# Shaping a minibinder for lumazine-binding protein

A glutamine projects from a helix of lumazine-binding protein, offering an amide for hydrogen bonds and a short carbon stem for packing. This protein, from Pseudomonadota, was the target of a 76-residue minibinder. Every structure and outcome described here was computed, and none was measured.

Target sequence, possibly one domain of the protein: MTKNLKTVPTYDYQDVVATVQKYVDGIRIGSAETCAEAFHEQAVYFGVADGEVSGGGVQTFYDFLRQNGKAPDVVAQIDVLAITPTTAVVRVDLENDSIGADYNDYVTLLKVGGVWKVIAKVYHQFGN

Starting binder: MSPEDRAELDRLLEKLPLPRFARRVFENAAEVQKPDVEFNFEFLQKYASFREAEETPEGRAALAELRAFLEEIARR

Folding the sequences together gives this model.
């Protein structure tokens, strides 16, 4: 335990990025099903709208995708900010979603049963 | 949505002082199979997207016209 061991293998970083990429891909094609491959069923998302906390369980985000469709011009940068064997924090810088909005997200993930899933998204929407 | 309905939607949206993303929500709704008018209005209300339109009787009337049109389309 004290012998300077690598605590998080490189493939966990790769799997975290791949999981968050599914979220971005789901936005691009307008697919709640694709996004649901990335999100835990208990996931929550929150941001500020008109000075108030807005959000809740992830189902409302899926409803948004169903009502707004694809974002063929979406561009995203995914940066892993922190990782442990079972947790990750990722920043997503996203431009041109289906309503023409830009975002900065802080996305947190859990690894359960060998699978990384998003458990929370906290976001800032630009360009209202 | 038919080309005629899309043209009417565009006409109705031009009458309203909406943020750009709010116009996109309604334009996107024209492209989806099962638009949900109540969901879309509630979403946009959270962002105060109708604040400017609601400042005048003309804007309020235009919003009511847009909602009625979208509800009619959803019933077809």
């Amino acid at each position: 335990m004290t012998k300077n061991l690598k605590t998080v293998p490189t493939y966990d970083y790769q799997d975290v990025v791949a999981t968050v990429q599914k979220y971005v891909d789901g936005i691009r094609i307008g697919s709640a099903e694709t996004c649901a491959e990335a999100f835990h069923e208990q996931a929550v998302y929150f941001g500020v709208a008109d000075g108030e906390v807005s959000g809740g369980g992830v189902q409302t985000f899926y409803d948004f995708l169903r009502q707004n469709g694809k974002a063929p011009d979406v561009v995203a940068q995914i940066d892993v900010l922190a990782i442990t064997p079972t947790t990750a924090v990722v920043r997503v810088d996203l431009e041109n979603d289906s309503i023409g909005a830009d975002y900065n997200d802080y996305v947190t993930l859990l690894k359960v049963g060998g699978v990384w899933k998003v458990i929370a998204k906290v976001y800032h929407q630009f360009g209202n | 949505m038919s080309p005629e309905d899309r043209a009417e939607l565009d006409r109705l949206l031009e009458k309203l002082p909406l943020p750009r993303f709010a116009r996109r929500v309604f334009e996107n709704a024209a492209e989806v199979q099962k638009p949900d008018v109540e969901f879309n209005f509630e979403f946009l209300q959270k962002y105060a997207s109708f604040r400017e339109a609601e400042e005048t009787p003309e804007g309020r009337a235009a919003l009511a016209e847009l909602r009625a049109f979208l509800e009619e389309i959803a019933r077809r």

That glutamine, target Gln67, hydrogen-bonded to the binder's backbone at Lys34 and Asp36. Binder Phe39 and Phe43 rested against target Phe64, binder Phe21 and Arg24 covered target Ile99, and binder Tyr47 reached the target's strands. The starting design served as the first lead.

## 1. P35H

P35H, in a binder loop, was predicted to destabilize the complex severely. Proline and histidine both only grazed target Gln67, so the contacts do not explain the loss. Proline's rigid ring may have shaped the loop for the backbone hydrogen bonds on either side.

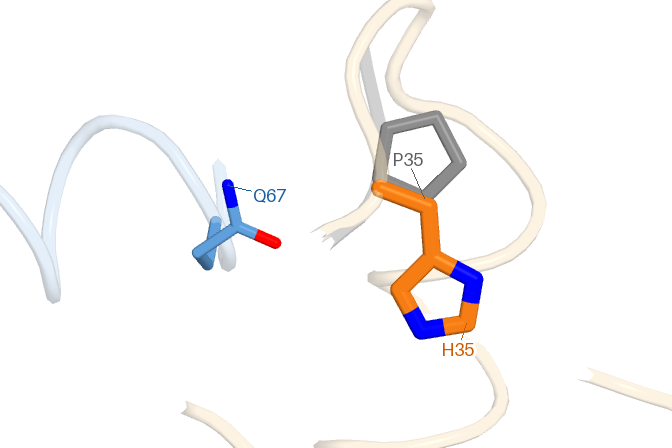
P35H beside target Gln67, with the old side chain gray, the new one orange and the target residue blue. Each close-up shows one of several predicted models, with close polar atoms joined by dashes; some don't hold up in repeat predictions, and the text doesn't count them.

## 2. A29Q

With A29Q in binder helix 2, predicted affinity stayed about level, and the edit was not kept. Like alanine, the longer, polar glutamine merely brushed target Gln67, suggesting that it found room but no partner.

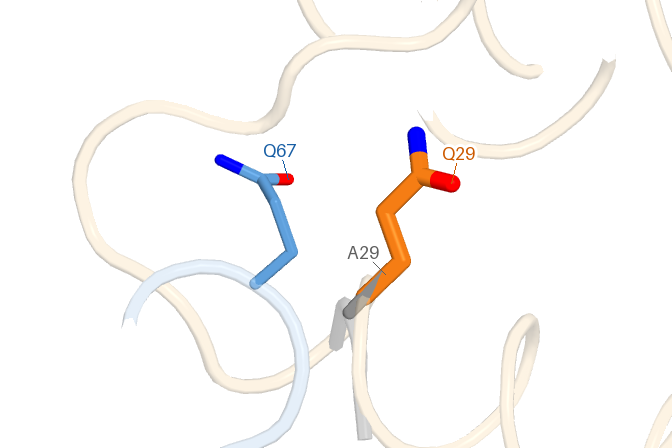
A29Q with target Gln67.

## 3. D36Y/Y47N

The loop edits D36Y/Y47N ranked far lower than the current lead. Binder Asp36 had bonded to target Gln67 through its backbone, while Tyr47 had packed against target Ala49 and Gln125 and hydrogen-bonded to Tyr123. The variant could not be placed reliably on the target. Asparagine lacks tyrosine's reach and broad face, but either edit could have been responsible.

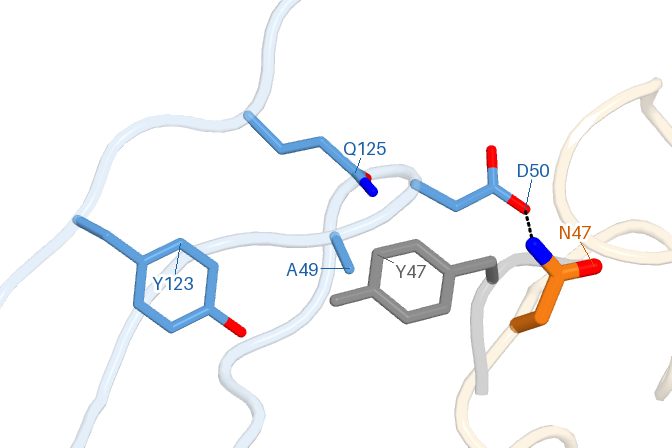
Y47N among target Ala49, Asp50, Tyr123 and Gln125.

## 4. P35V/N40F

P35V/N40F was expected to be a much weaker binder. The loop proline and helix 3 asparagine had each lain at the fringe of target Gln67, and no dependable model of the new complex emerged. A looser loop or crowding by phenylalanine is plausible, though their effects cannot be separated.

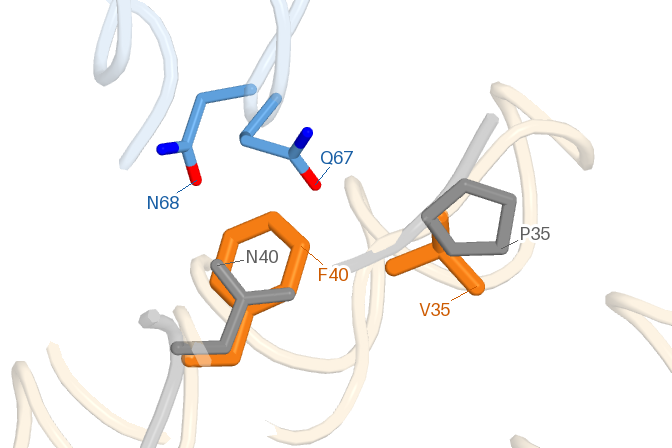
P35V/N40F near target Gln67 and Asn68.

## 5. V25I

Predicted affinity fell with V25I in binder helix 2. Valine had skimmed target Asn68 and Ile99, whereas isoleucine packed against Ile99. Added hydrophobic contact often helps, but here the extra carbon may have crowded the fit between helix and target.

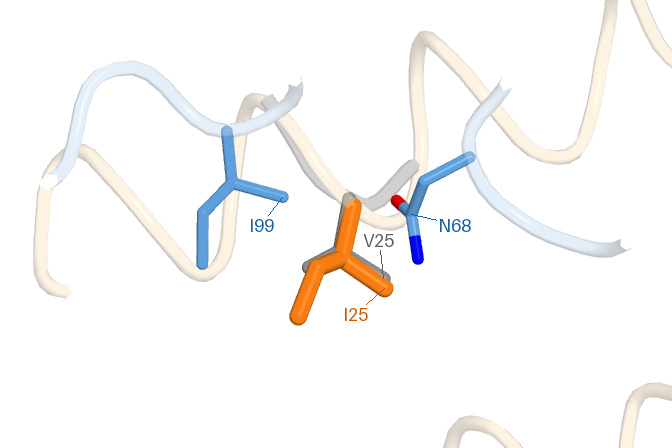
V25I with target Asn68 and Ile99.

## 6. P19W/F43M

P19W/F43M was predicted to diminish binding sharply. Binder Pro19, in a loop, had no consistent partner, while Phe43 in helix 3 had lain against target Phe64 and Ile99. The variant's placement was too uncertain to read. Flexible methionine may have filled this hydrophobic patch poorly, or tryptophan may have disturbed the loop.

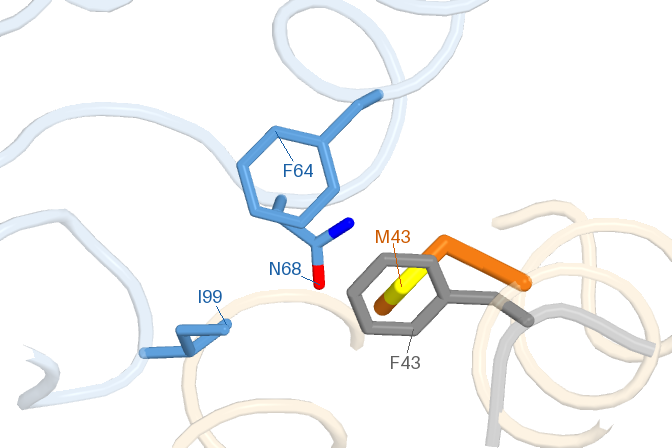
F43M with target Phe64, Asn68 and Ile99.

## 7. V25A/N40Q

V25A/N40Q was predicted to stabilize the complex and became the current lead. Binder Ala25, like valine, made only glancing contact with target Asn68 and Ile99. Where Asn40 had grazed target Gln67, Gln40 hydrogen-bonded to target Asn68, and binder Asp36 gained packing against Gln67. Glutamine's extra methylene probably supplied the reach, although the smaller alanine may also have contributed.

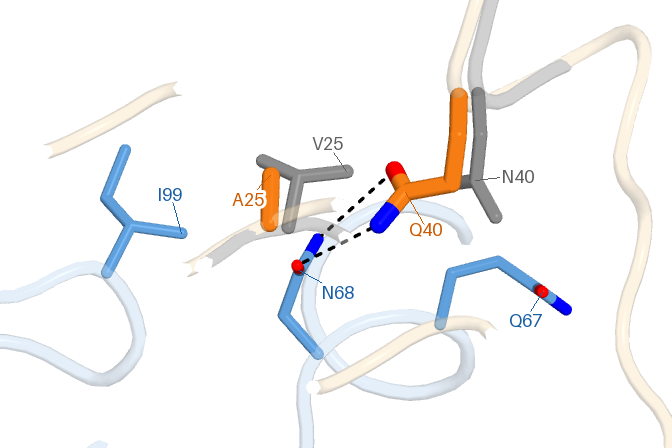
V25A/N40Q with target Gln67, Asn68 and Ile99.

## 8. F21L/R24T

Predicted affinity fell steeply with F21L/R24T in binder helix 2. Both positions still packed against target Ile99. Leucine also kept phenylalanine's contact with target Asn128 and added Gly100, Ala101 and Gly127, while binder Tyr47 lost Asn128. The wider contacts do not explain the drop, though the smaller side chains may have covered Ile99 less well.

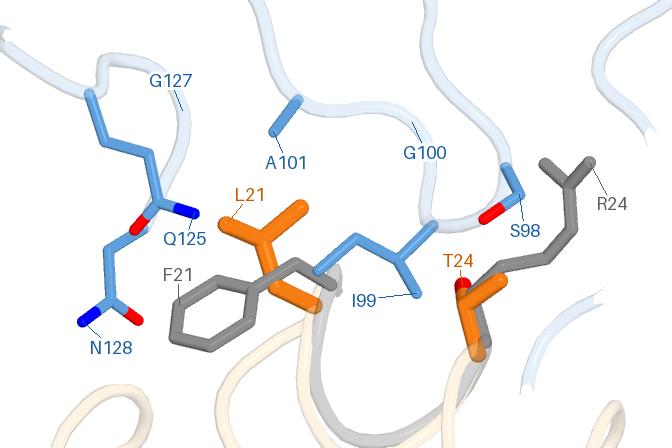
F21L/R24T with target residues including Ile99, Gly100 and Asn128.

## 9. R24H

R24H ranked lower than the current lead. Histidine retained arginine's packing against target Ile99 and added a hydrogen bond to its backbone, but binder Phe21 and Tyr47 both lost their packing against target Asn128. Accommodating the short, stiff ring may have cost more than the new bond returned.

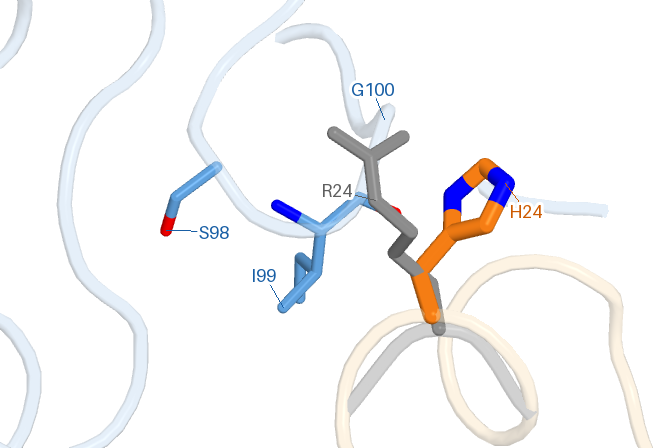
R24H beside target Ser98, Ile99 and Gly100.

## 10. Q40N

The reversion Q40N in helix 3 was predicted to destabilize the complex greatly. The shorter amide bonded to target Gln67 instead of Asn68, and binder Tyr47 lost its packing against target Asn128. Because binder Ala25 remained, this variant isolated position 40, suggesting that the amide's reach and partner mattered more than simply having a hydrogen bond.

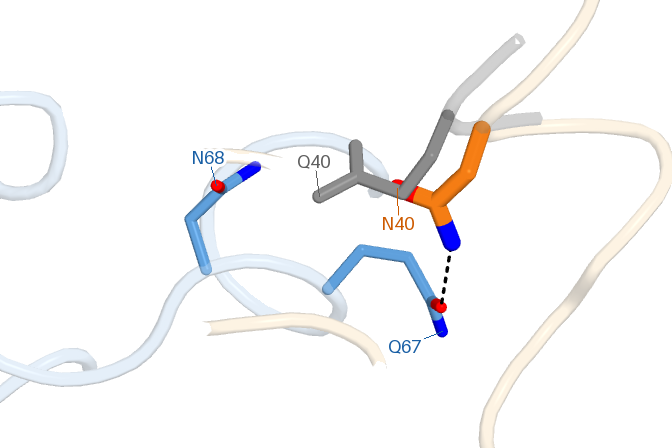
Q40N with target Gln67 and Asn68.

## 11. A29V/F39W

A29V/F39W was predicted to boost binding, and both edits were carried forward. Binder Val29 stayed at the edge of target Gln67. In helix 3, Trp39 kept phenylalanine's packing against target Asp63, Phe64 and Gln67 but gave up Thr60, and binder Asp36 stopped packing against Gln67. The contacts alone do not account for the gain. The broader indole may have covered the target helix better, but valine's share is unknown.

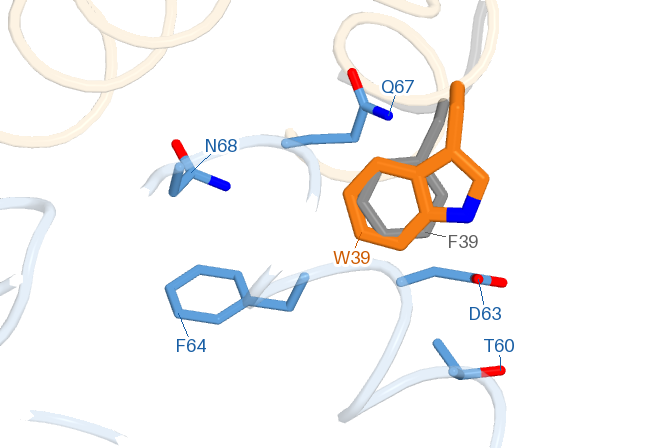
F39W with target Thr60, Asp63, Phe64, Gln67 and Asn68.

## 12. Q40N/Y47F

Q40N/Y47F ranked far lower. Binder Asn40 again bonded to target Gln67 in place of Asn68. Lacking a hydroxyl, Phe47 lost the bond to target Tyr123, and it kept Ala49 while trading Gln125 for Asp50. Target Asp50 gained hydrogen bonds from binder Ala48 and Ser49 but lost its Ala48 packing and Arg51 salt bridge. Since Q40N had been costly alone, the hydroxyl's value remained unclear.

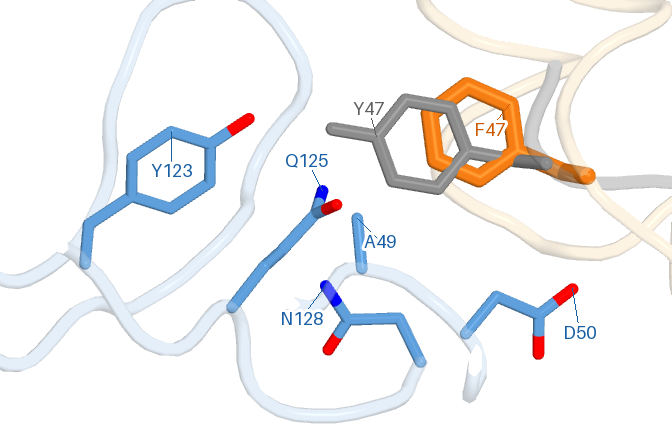
Y47F among target Ala49, Asp50, Tyr123, Gln125 and Asn128.

## 13. A25S/R51Y

A much weaker binder was expected from A25S/R51Y. Binder Ser25 hydrogen-bonded to target Asn68 while Gln40 lost that partner, hinting at competition. In helix 4, Tyr51 gave up arginine's salt bridge to target Asp50 and found no lasting contact. The bonds from binder Lys34 to target Gln67 and binder Tyr47 to target Tyr123 also disappeared. Neither edit can be blamed alone.

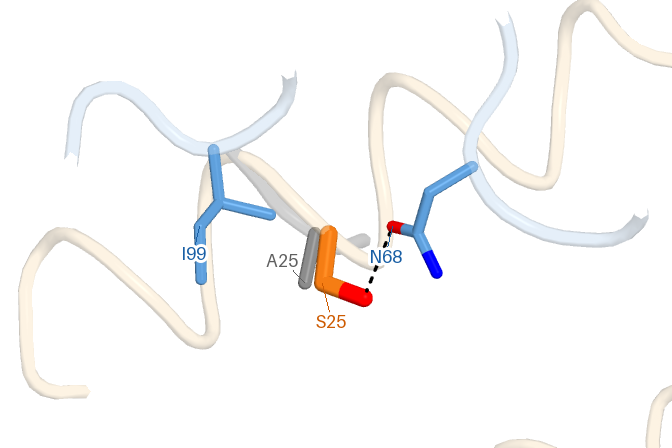
A25S with target Asn68 and Ile99.

## 14. K46G

Predicted affinity rose with K46G, at the end of binder helix 3, making this variant the current lead. Lysine had brushed target Ala49, Asp50 and Ser54, and glycine only grazed Glu52.

The larger changes were next door. Binder Tyr47 now packed against target Asp50, and the backbones of binder Ala48 and Ser49 hydrogen-bonded to it. In exchange, Asp50 lost its Ala48 packing and Arg51 salt bridge, and Tyr47 released target Tyr123. Glycine's backbone freedom may have let the start of helix 4 present its amide groups to the carboxylate.

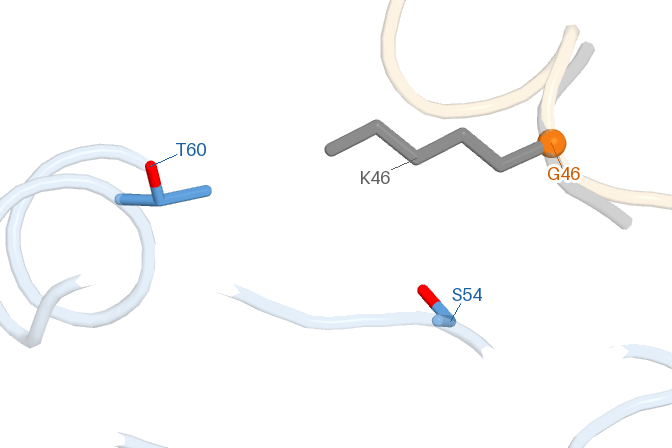
K46G with target Ser54 and Thr60.

## 15. Q40T/Y47N

Q40T/Y47N was predicted to diminish binding greatly. In the current lead, binder Gln40 bonded to target Asn68, while Tyr47 lay against target Ala49, Asp50 and Gln125 and hydrogen-bonded to the last. No trustworthy arrangement emerged for the variant, but both replacements were plausibly too short to preserve those interactions.

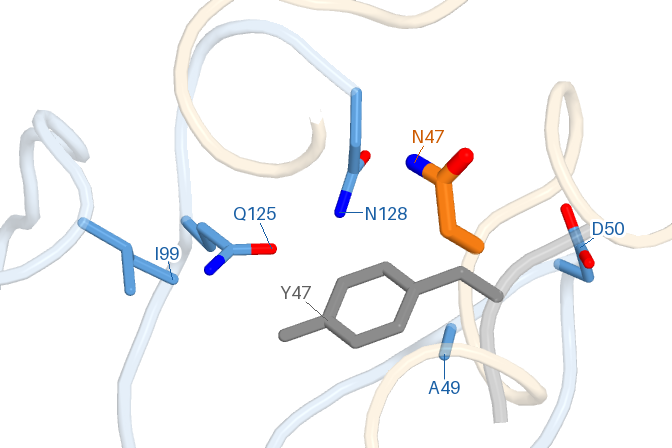
Y47N among target Ala49, Asp50, Ile99, Gln125 and Asn128.

## 16. A25V/Q40L

With A25V/Q40L, predicted affinity fell sharply. Binder Val25 still only skimmed target Asn68 and Ile99, and Leu40, having no amide, made no steady contact. The binder shifted, and its Tyr47 lost hold of target Ala49 and Gln125. Losing the Asn68 bond is a likely cause, though valine's bulk may have added to it.

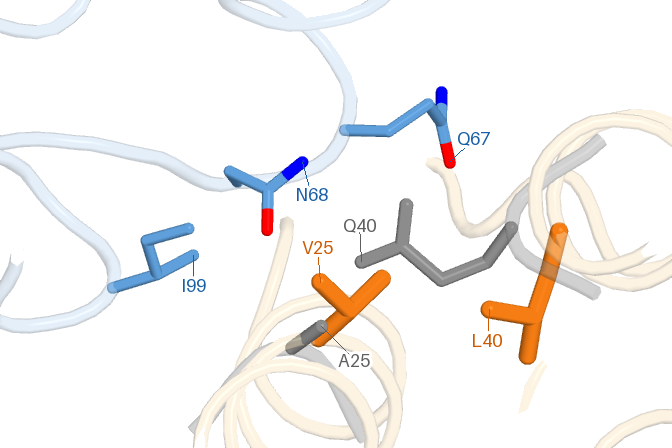
A25V/Q40L with target Gln67, Asn68 and Ile99.

## What this target wants from a binder

The best design was variant 14, carrying V25A/A29V/F39W/N40Q/K46G. It ranked far higher than the start, and its interface was predicted with confidence.

Final binder: MSPEDRAELDRLLEKLPLPRFARRAFENVAEVQKPDVEWQFEFLQGYASFREAEETPEGRAALAELRAFLEEIARR

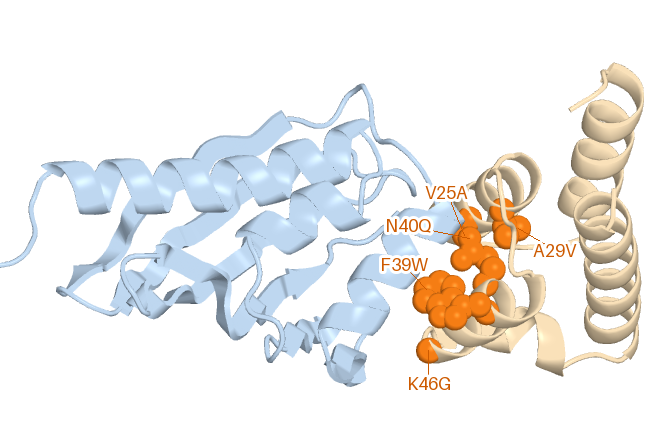
The final complex, with the target pale blue, the binder pale orange and side chains that differ from the start as orange spheres.

Along the target helix, the predictions favor glutamine at binder position 40, long and polar enough to join Asn28 in bonding to target Asn68. They also favor aromatic rings at 39 and 43 against target Phe64, though those positions changed only in paired edits. Binder Pro35 appears worth keeping in the loop whose backbone holds target Gln67.

Around target Ile99, the preferred binder has Phe21, Arg24 and a small, nonpolar residue at 25. Near target Asp50, it has Gly46, a tyrosine at 47, and hydrogen bonds from Ala48 and Ser49. Binder Arg51 paired with target Glu52 in the final model.

The predictions argue against shortening Gln40 or removing its amide, enlarging position 25 and, less certainly, stripping the ring from position 47. They also caution against judging an edit by a new contact alone, since several variants gained one and still ranked lower.